# Redesigning a minibinder against a transketolase C-terminal domain protein

The target is a transketolase C-terminal domain-containing protein from Pseudomonadota, possibly just one domain of it: MDVLSNRYANWPGEYDYKFELGKAKLLRNGKDVLVIASGFMTMRALEVADQLRADNVDVAVLHVPTIKPLDDATILAQVKRLDRVVVVAENHSVIGGLGEATASLLLRAGVAPTFRQIALPDAFLDAGALPTLHDRYGISTDAMARRIRSWL

The starting design is a 92-residue minibinder: GSNIEGKKFNLFISSKGIPEFGKLSEKVLELIKEKIKEYLNGKISLEELVKKIIKILRDNYESEDKKYKYIPFYEYDEEEDELSLYIYVEKV

In silico complex, binder last:
């Protein structure tokens, strides 16, 4: 098993982009909504956060890089930090995915925020650079933003 | 050090409203492929790969009046042994 550390697995010098195996990363803070996302749904969540800022809705985006292992501590800390609507955004079905894992964690921890899920059909990502993904999700970005707003 | 590694590797570069990142030039793609090879051969870490890719993008797409913010993140699927690196690009 490979274990990453912030400093010693990395290039010399200081990095703003620290990757730790299995550790979730807060990419954007926000006081109104917490979006917990994976894969390219994280990119979608960042777009939604930008869009909803115009409506004075501050959206936090917590990126979860692995379901196995799940970063229980970081997810729980973020959910507990503020009383926010919690939205899990993933491109898998709601069974066996990030939403189910997160709900189980929160329930076992006795934490009951307003909890919502967005599970979109698979958007296929081919190997290499895929610059057209933004265009494919433009309409889905609007739909996600409308859904999140409706839950506030 | 030890890197997040998998048998399959994917790179996704995306942006909202920045057409230049919709289709990277052949020159930029070849430069990035060279750095990916260095990473896959164990010569550089995932974090260093990200820094080098961002530098390539910056060198080729930024100017005095065009600056971007780069937000990298990864996803590892243990069942598929697949690593995906994402770089989301925003206007400053």
């Amino acid at each position: 098993m490979d274990v990453l550390s912030n400093r010693y697995a990395n290039w010399p010098g200081e990095y703003d982009y620290k990757f730790e195996l299995g550790k979730a990363k807060l990419l954007r803070n926000g006081k109104d909504v917490l979006v917990i996302a994976s894969g390219f749904m994280t990119m979608r969540a960042l777009e939604v956060a930008d869009q909803l800022r115009a409506d004075n809705v501050d959206v936090a985006v917590l990126h979860v890089p692995t379901i196995k292992p799940l970063d229980d501590a970081t997810i729980l800390a973020q959910v507990k930090r503020l009383d926010r609507v919690v939205v899990v955004a993933e491109n898998h079905s709601v069974i066996g995915g990030l939403g189910e894992a997160t709900a189980s964690l929160l329930l076992r921890a006795g934490v009951a925020p307003t909890f919502r899920q967005i599970a979109l059909p698979d958007a296929f990502l081919d190997a290499g650079a895929l610059p057209t993904l933004h265009d494919r999700y433009g309409i889905s970005t609007d739909a996600m933003a409308r859904r999140i707003r409706s839950w506030l | 050090g030890s890197n997040i590694e998998g048998k399959k590797f994917n790179l996704f570069i995306s942006s909202k409203g920045i057409p230049e990142f919709g289709k990277l030039s052949e020159k930029v793609l070849e430069l990035i492929k060279e750095k990916i090879k260095e990473y896959l051969n164990g010569k550089i870490s995932l974090e260093e790969l990200v820094k080098k890719i961002i530098k390539i993008l910056r060198d080729n797409y930024e100017s005095e009046d065009k600056k971007y913010k780069y937000i990298p993140f990864y996803e590892y699927d243990e069942e598929e042994d697949e690593l995906s690196l994402y770089i989301y690009v925003e206007k400053v």

Every structure here is computed rather than measured, as is every verdict on whether a change strengthens, weakens or maintains binding.

The binder's third strand lies along the target, making backbone hydrogen bonds to target His63 and Pro65 and setting Phe73 against target Leu27, Thr42, Met43 and His63. From its fourth strand, Tyr86 and Tyr88 cover the target helix that carries Phe40, Met43 and Leu46. The binder's second helix rests on target loop residues Tyr17 and Phe19. Each round changes the best binder so far, called the reference.

Round 1. The F12L/F73A variant is predicted to bind far less avidly than the starting design. Binder Phe12, on the second strand, only grazes target Met43, whereas Phe73 is well embedded in the interface. The variant cannot be placed reliably on the target. Losing the Phe73 ring is the likelier cause, though this round cannot separate the changes.

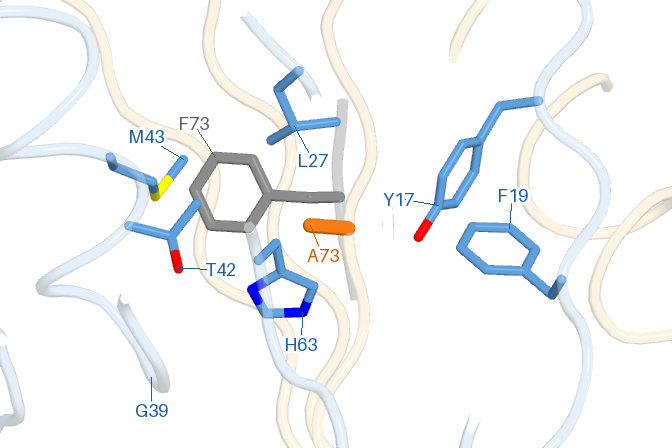
F73A among target Leu27, Thr42, Met43 and His63, with the old side chain gray, the new one orange and target residues blue. Dashes in these pictures mark polar contacts in a single prediction; a bond that most other predictions lack is treated as absent in the text.

Round 2. Y86N is predicted to lose affinity, and is dropped. The binder's tyrosine spans target Gly39, Phe40 and Met43, but asparagine reaches only Met43. The binder also shifts, losing its backbone bond to target Pro65. A small polar group probably covers this greasy surface poorly.

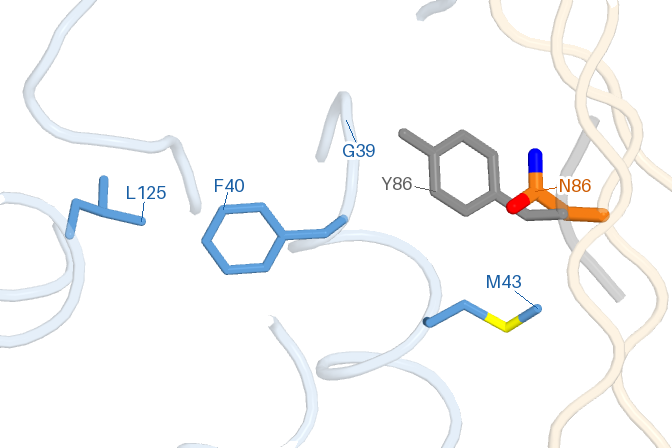
Y86N beside target Gly39, Phe40 and Met43.

Round 3. Introduced alone, F73S severely compromises predicted affinity, so the starting design remains the reference. Again no dependable binding arrangement emerges. Serine presumably cannot fill the space the ring occupies between target Leu27 and Met43.

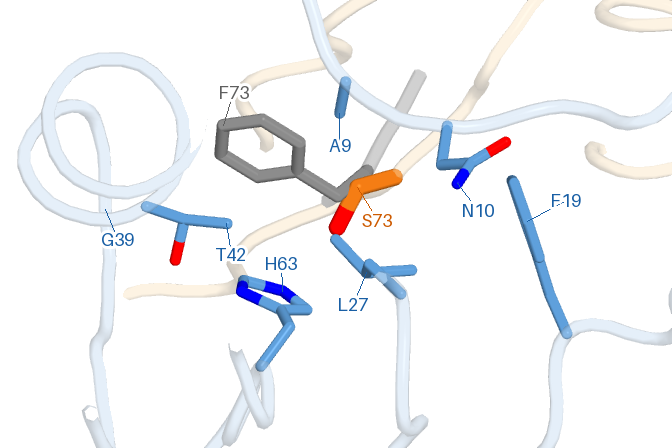
F73S with target Leu27, Thr42 and His63.

Round 4. The E90P variant is modelled to bind better and becomes the reference. In the binder's last loop, Glu90 forms a salt bridge with target Arg28 but sits near the like charge of target Asp50. Proline gives up both and leans on target Tyr8. The binder shifts, so that its Ser14 hydrogen-bonds to target Glu47 and its Phe73 reaches target Leu46, while the backbone bond to target Pro65 goes. Relieved repulsion and the new seating may both contribute.

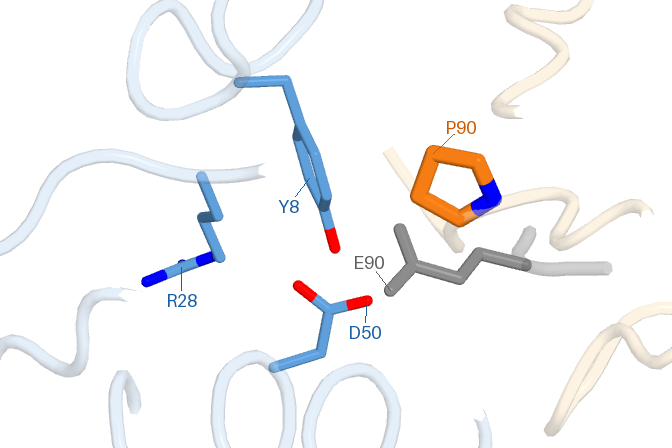
E90P with target Tyr8, Arg28 and Asp50.

Round 5. K16Y/I71V is predicted to bind more avidly than the reference, and both changes carry forward. Binder loop residue Lys16 hardly reaches the target, whereas tyrosine lies against target Asp50 and Gln51. On the third strand, Val71 keeps isoleucine's contacts with target Tyr8 and Leu27. New hydrogen bonds also form, including one from binder Tyr88 to the backbone of target Leu46. The broad new ring is a plausible explanation, but neither change is tested alone.

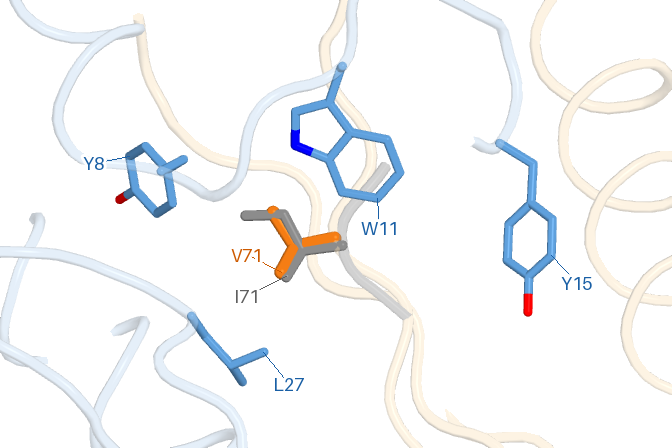
I71V near target Tyr8, Trp11 and Leu27.

Round 6. F73A/V92F is expected to lose a great deal of affinity, and is discarded. In the reference, binder Phe73 is surrounded by target side chains, while the terminal Val92 only skims target Arg53. The variant's placement is too uncertain to read contacts from, but the result fits the earlier losses of the ring at position 73.

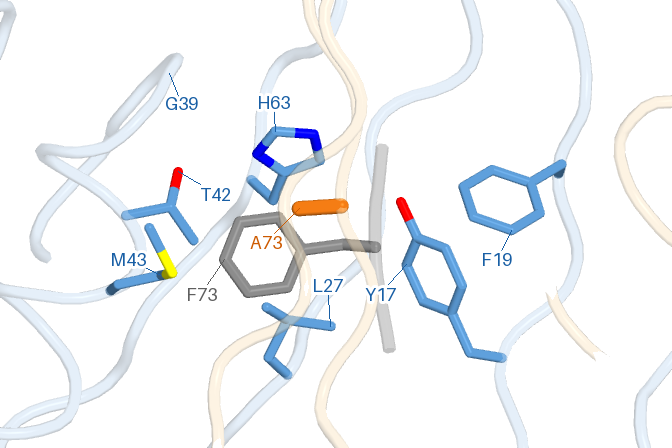
F73A amid target Leu27, Thr42, Met43 and His63.

Round 7. Together, I13F/Y86V give a sharply reduced predicted affinity, leaving the reference in place. On the binder's second strand, Ile13 brushes target Met43, and phenylalanine finds no consistent partner. Binder Val86 keeps touching Met43 but loses tyrosine's contacts with target Gly39 and Phe40, including a hydrogen bond to the Phe40 backbone. This echoes round 2, although the bulkier Phe13 may add to the damage.

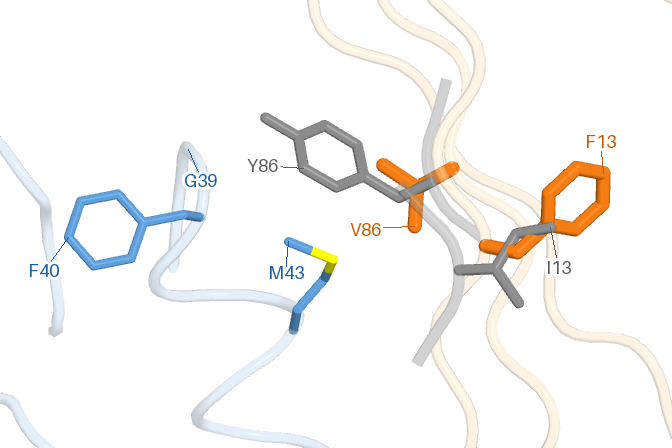
Y86V and I13F with target Gly39, Phe40 and Met43.

Round 8. The E75N variant is modelled to bind about as well, and is not adopted. From the binder's third strand, both glutamate and asparagine hydrogen-bond to the backbone of target Gly39 and touch target Pro65. The negative charge therefore seems dispensable.

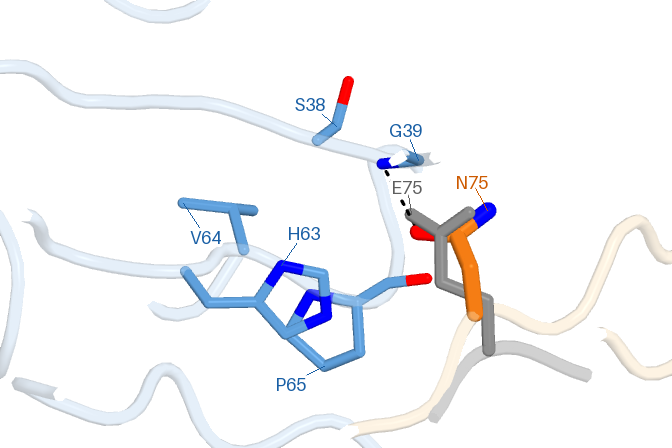
E75N beside target Gly39, His63 and Pro65.

Round 9. P72F is expected to bind about as avidly as the reference, which stays. In the current arrangement, this third-strand proline touches target Trp11 and Tyr15, while phenylalanine meets target Tyr17 and Phe19. Trading one aromatic patch for another appears to be an even exchange.

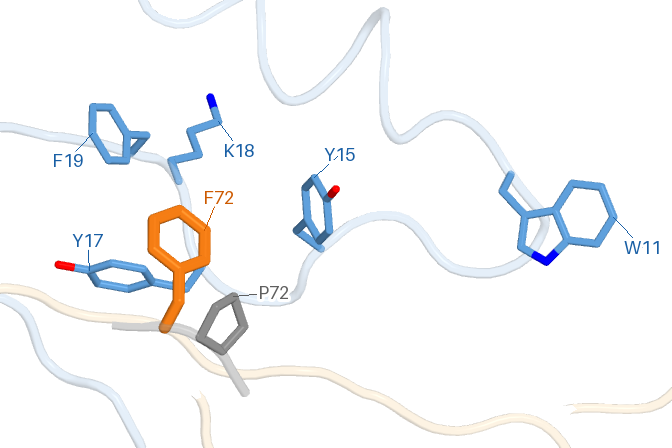
P72F among target Trp11, Tyr15, Tyr17 and Phe19.

Round 10. I13V is predicted to keep the reference's affinity, and is not carried forward. Either side chain makes only glancing contact with target Met43, so trimming a methyl group probably changes little at the interface.

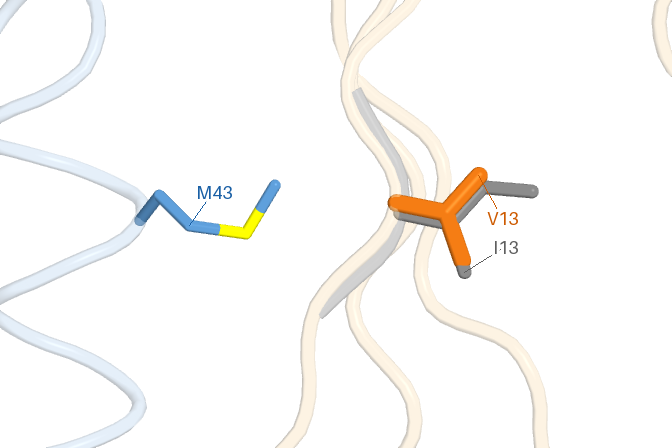
I13V near target Met43.

Round 11. Introduced into the binder, Y74G/I87V/K91R improves computed affinity, giving a new reference. Binder Gly74 gives up tyrosine's contact with target Phe19 and its hydrogen bond to target Leu21, but keeps the backbone bond to target His63. Binder Val87, like isoleucine, scarcely meets target Met43. In the last loop, Arg91 retains backbone bonds to target Asp50 and Arg53 and now also rests against Asp50, whose charge may suit it. No single change can be credited, and the contacts do not explain why losing the tyrosine is tolerated.

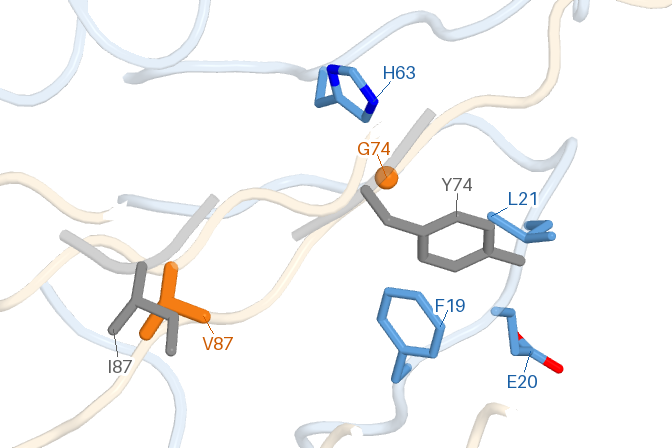
Y74G and I87V with target Phe19, Leu21 and His63.

Round 12. The V71Y/V92W variant is modelled to bind far worse, and is set aside. Binder Val71 nestles against target Trp11 and Leu27, but tyrosine manages only a light touch on Trp11. At the binder's tip, tryptophan swaps valine's contact with target Tyr8 for target Arg53, and binder Arg91 loses its backbone bond to that arginine. One or both rings may be too large for their sites.

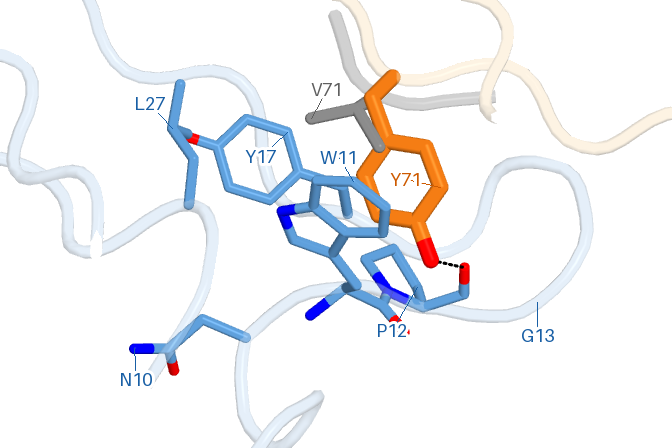
V71Y near target Trp11, Tyr17 and Leu27.

Round 13. E75M/Y86L/V92D is predicted to bind much less avidly, so the reference holds. Binder Met75 and Leu86 still touch the target, but lose the hydrogen bonds to the backbone of target Gly39 and Phe40, which suggests that greasy contact alone is insufficient there. Binder Asp92 leaves target Tyr8 and only grazes target Arg7, and the bond from binder Arg91 to target Arg53 goes again. Any of these losses could contribute.

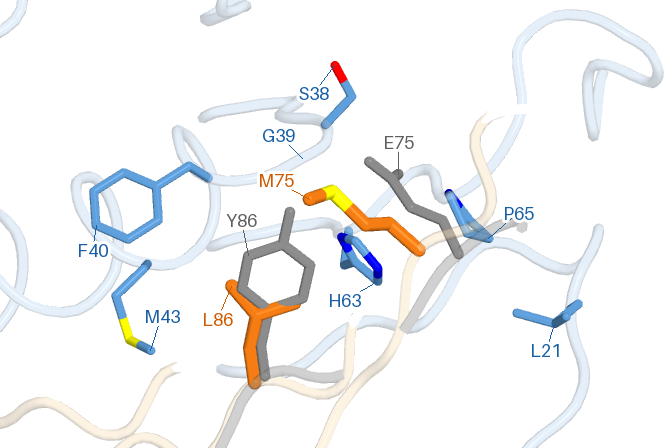
E75M and Y86L with target Gly39, Phe40, Met43 and Pro65.

Round 14. Y16L/V71I is expected to lose affinity, and is not kept. Binder Leu16 still meets target Asp50 and Gln51 but no longer reaches Glu47, while binder Ile71 has the same partners as valine. Binder Tyr88 also loses its hydrogen bond to target Leu46. Reduced coverage of the target helix is a reasonable reading, though positions 16 and 71 again change together.

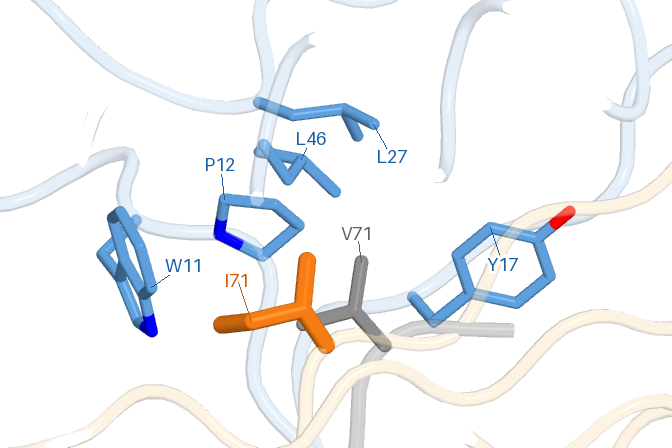
V71I beside target Trp11, Leu27 and Leu46.

Round 15. Restoring three starting residues, Y16K/G74Y/R91K gives a much lower predicted affinity, and the reference stands. Binder Lys16 keeps target Glu47 but loses Asp50 and Gln51, and binder Lys91 loses the backbone bonds to target Asp50 and Arg53. Binder Tyr74 regains target Phe19 and nearby hydrogen bonds, while binder Leu85 loses its hold on Phe19. Those gains apparently cannot offset the lost contacts along the target helix.

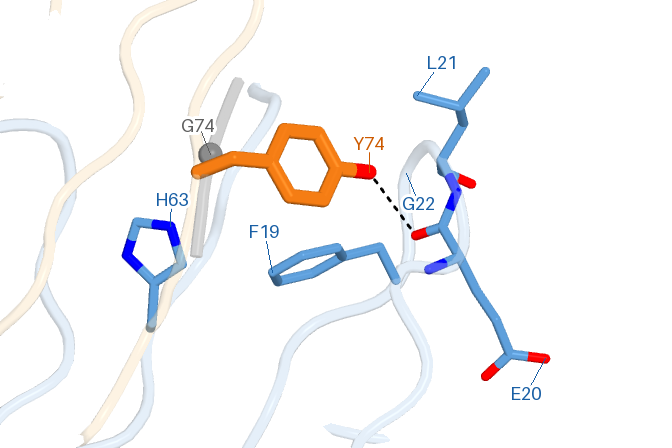
G74Y with target Phe19, Glu20, Leu21 and His63.

The best design is the one from round 11, which carries K16Y/I71V/Y74G/I87V/E90P/K91R and is predicted to bind far better than the start, with a confidently modelled interface: GSNIEGKKFNLFISSYGIPEFGKLSEKVLELIKEKIKEYLNGKISLEELVKKIIKILRDNYESEDKKYKYVPFGEYDEEEDELSLYVYVPRV

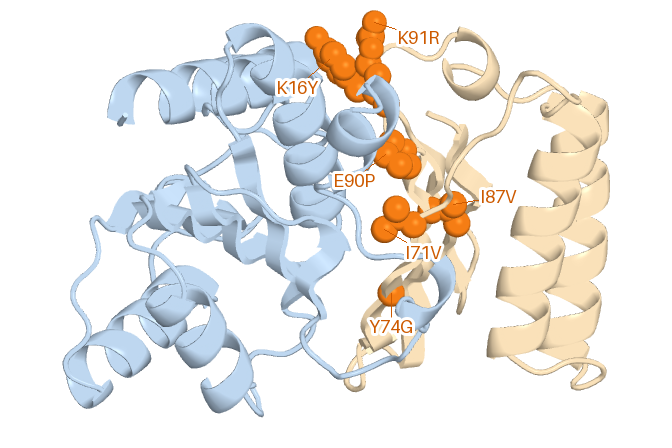
The whole final complex, with the target pale blue, the binder pale orange and side chains that differ from the start as orange spheres.

So what does this target want? The predictions favor an aromatic core on the binder's strands: Phe73 among target Leu27, Thr42, Met43, Leu46 and His63, and Tyr86 over target Gly39, Phe40 and Met43. They also favor proline over glutamate at binder position 90. Single changes support all three choices. Binder Tyr88, never varied, extends the interface along the target helix.

From combined changes, with less certainty, the predictions favor binder Tyr16 and Arg91 around target Asp50, a compact valine at 71 and 92, and a hydrogen-bonding side chain at 75. Binder position 74 can bond to target His63 with no side chain at all, while 72 tolerates phenylalanine and 13 tolerates valine. The main things to avoid are small replacements at 73 and non-aromatic ones at 86, and probably also an acid near target Asp50 or bulky rings at 71 and 92.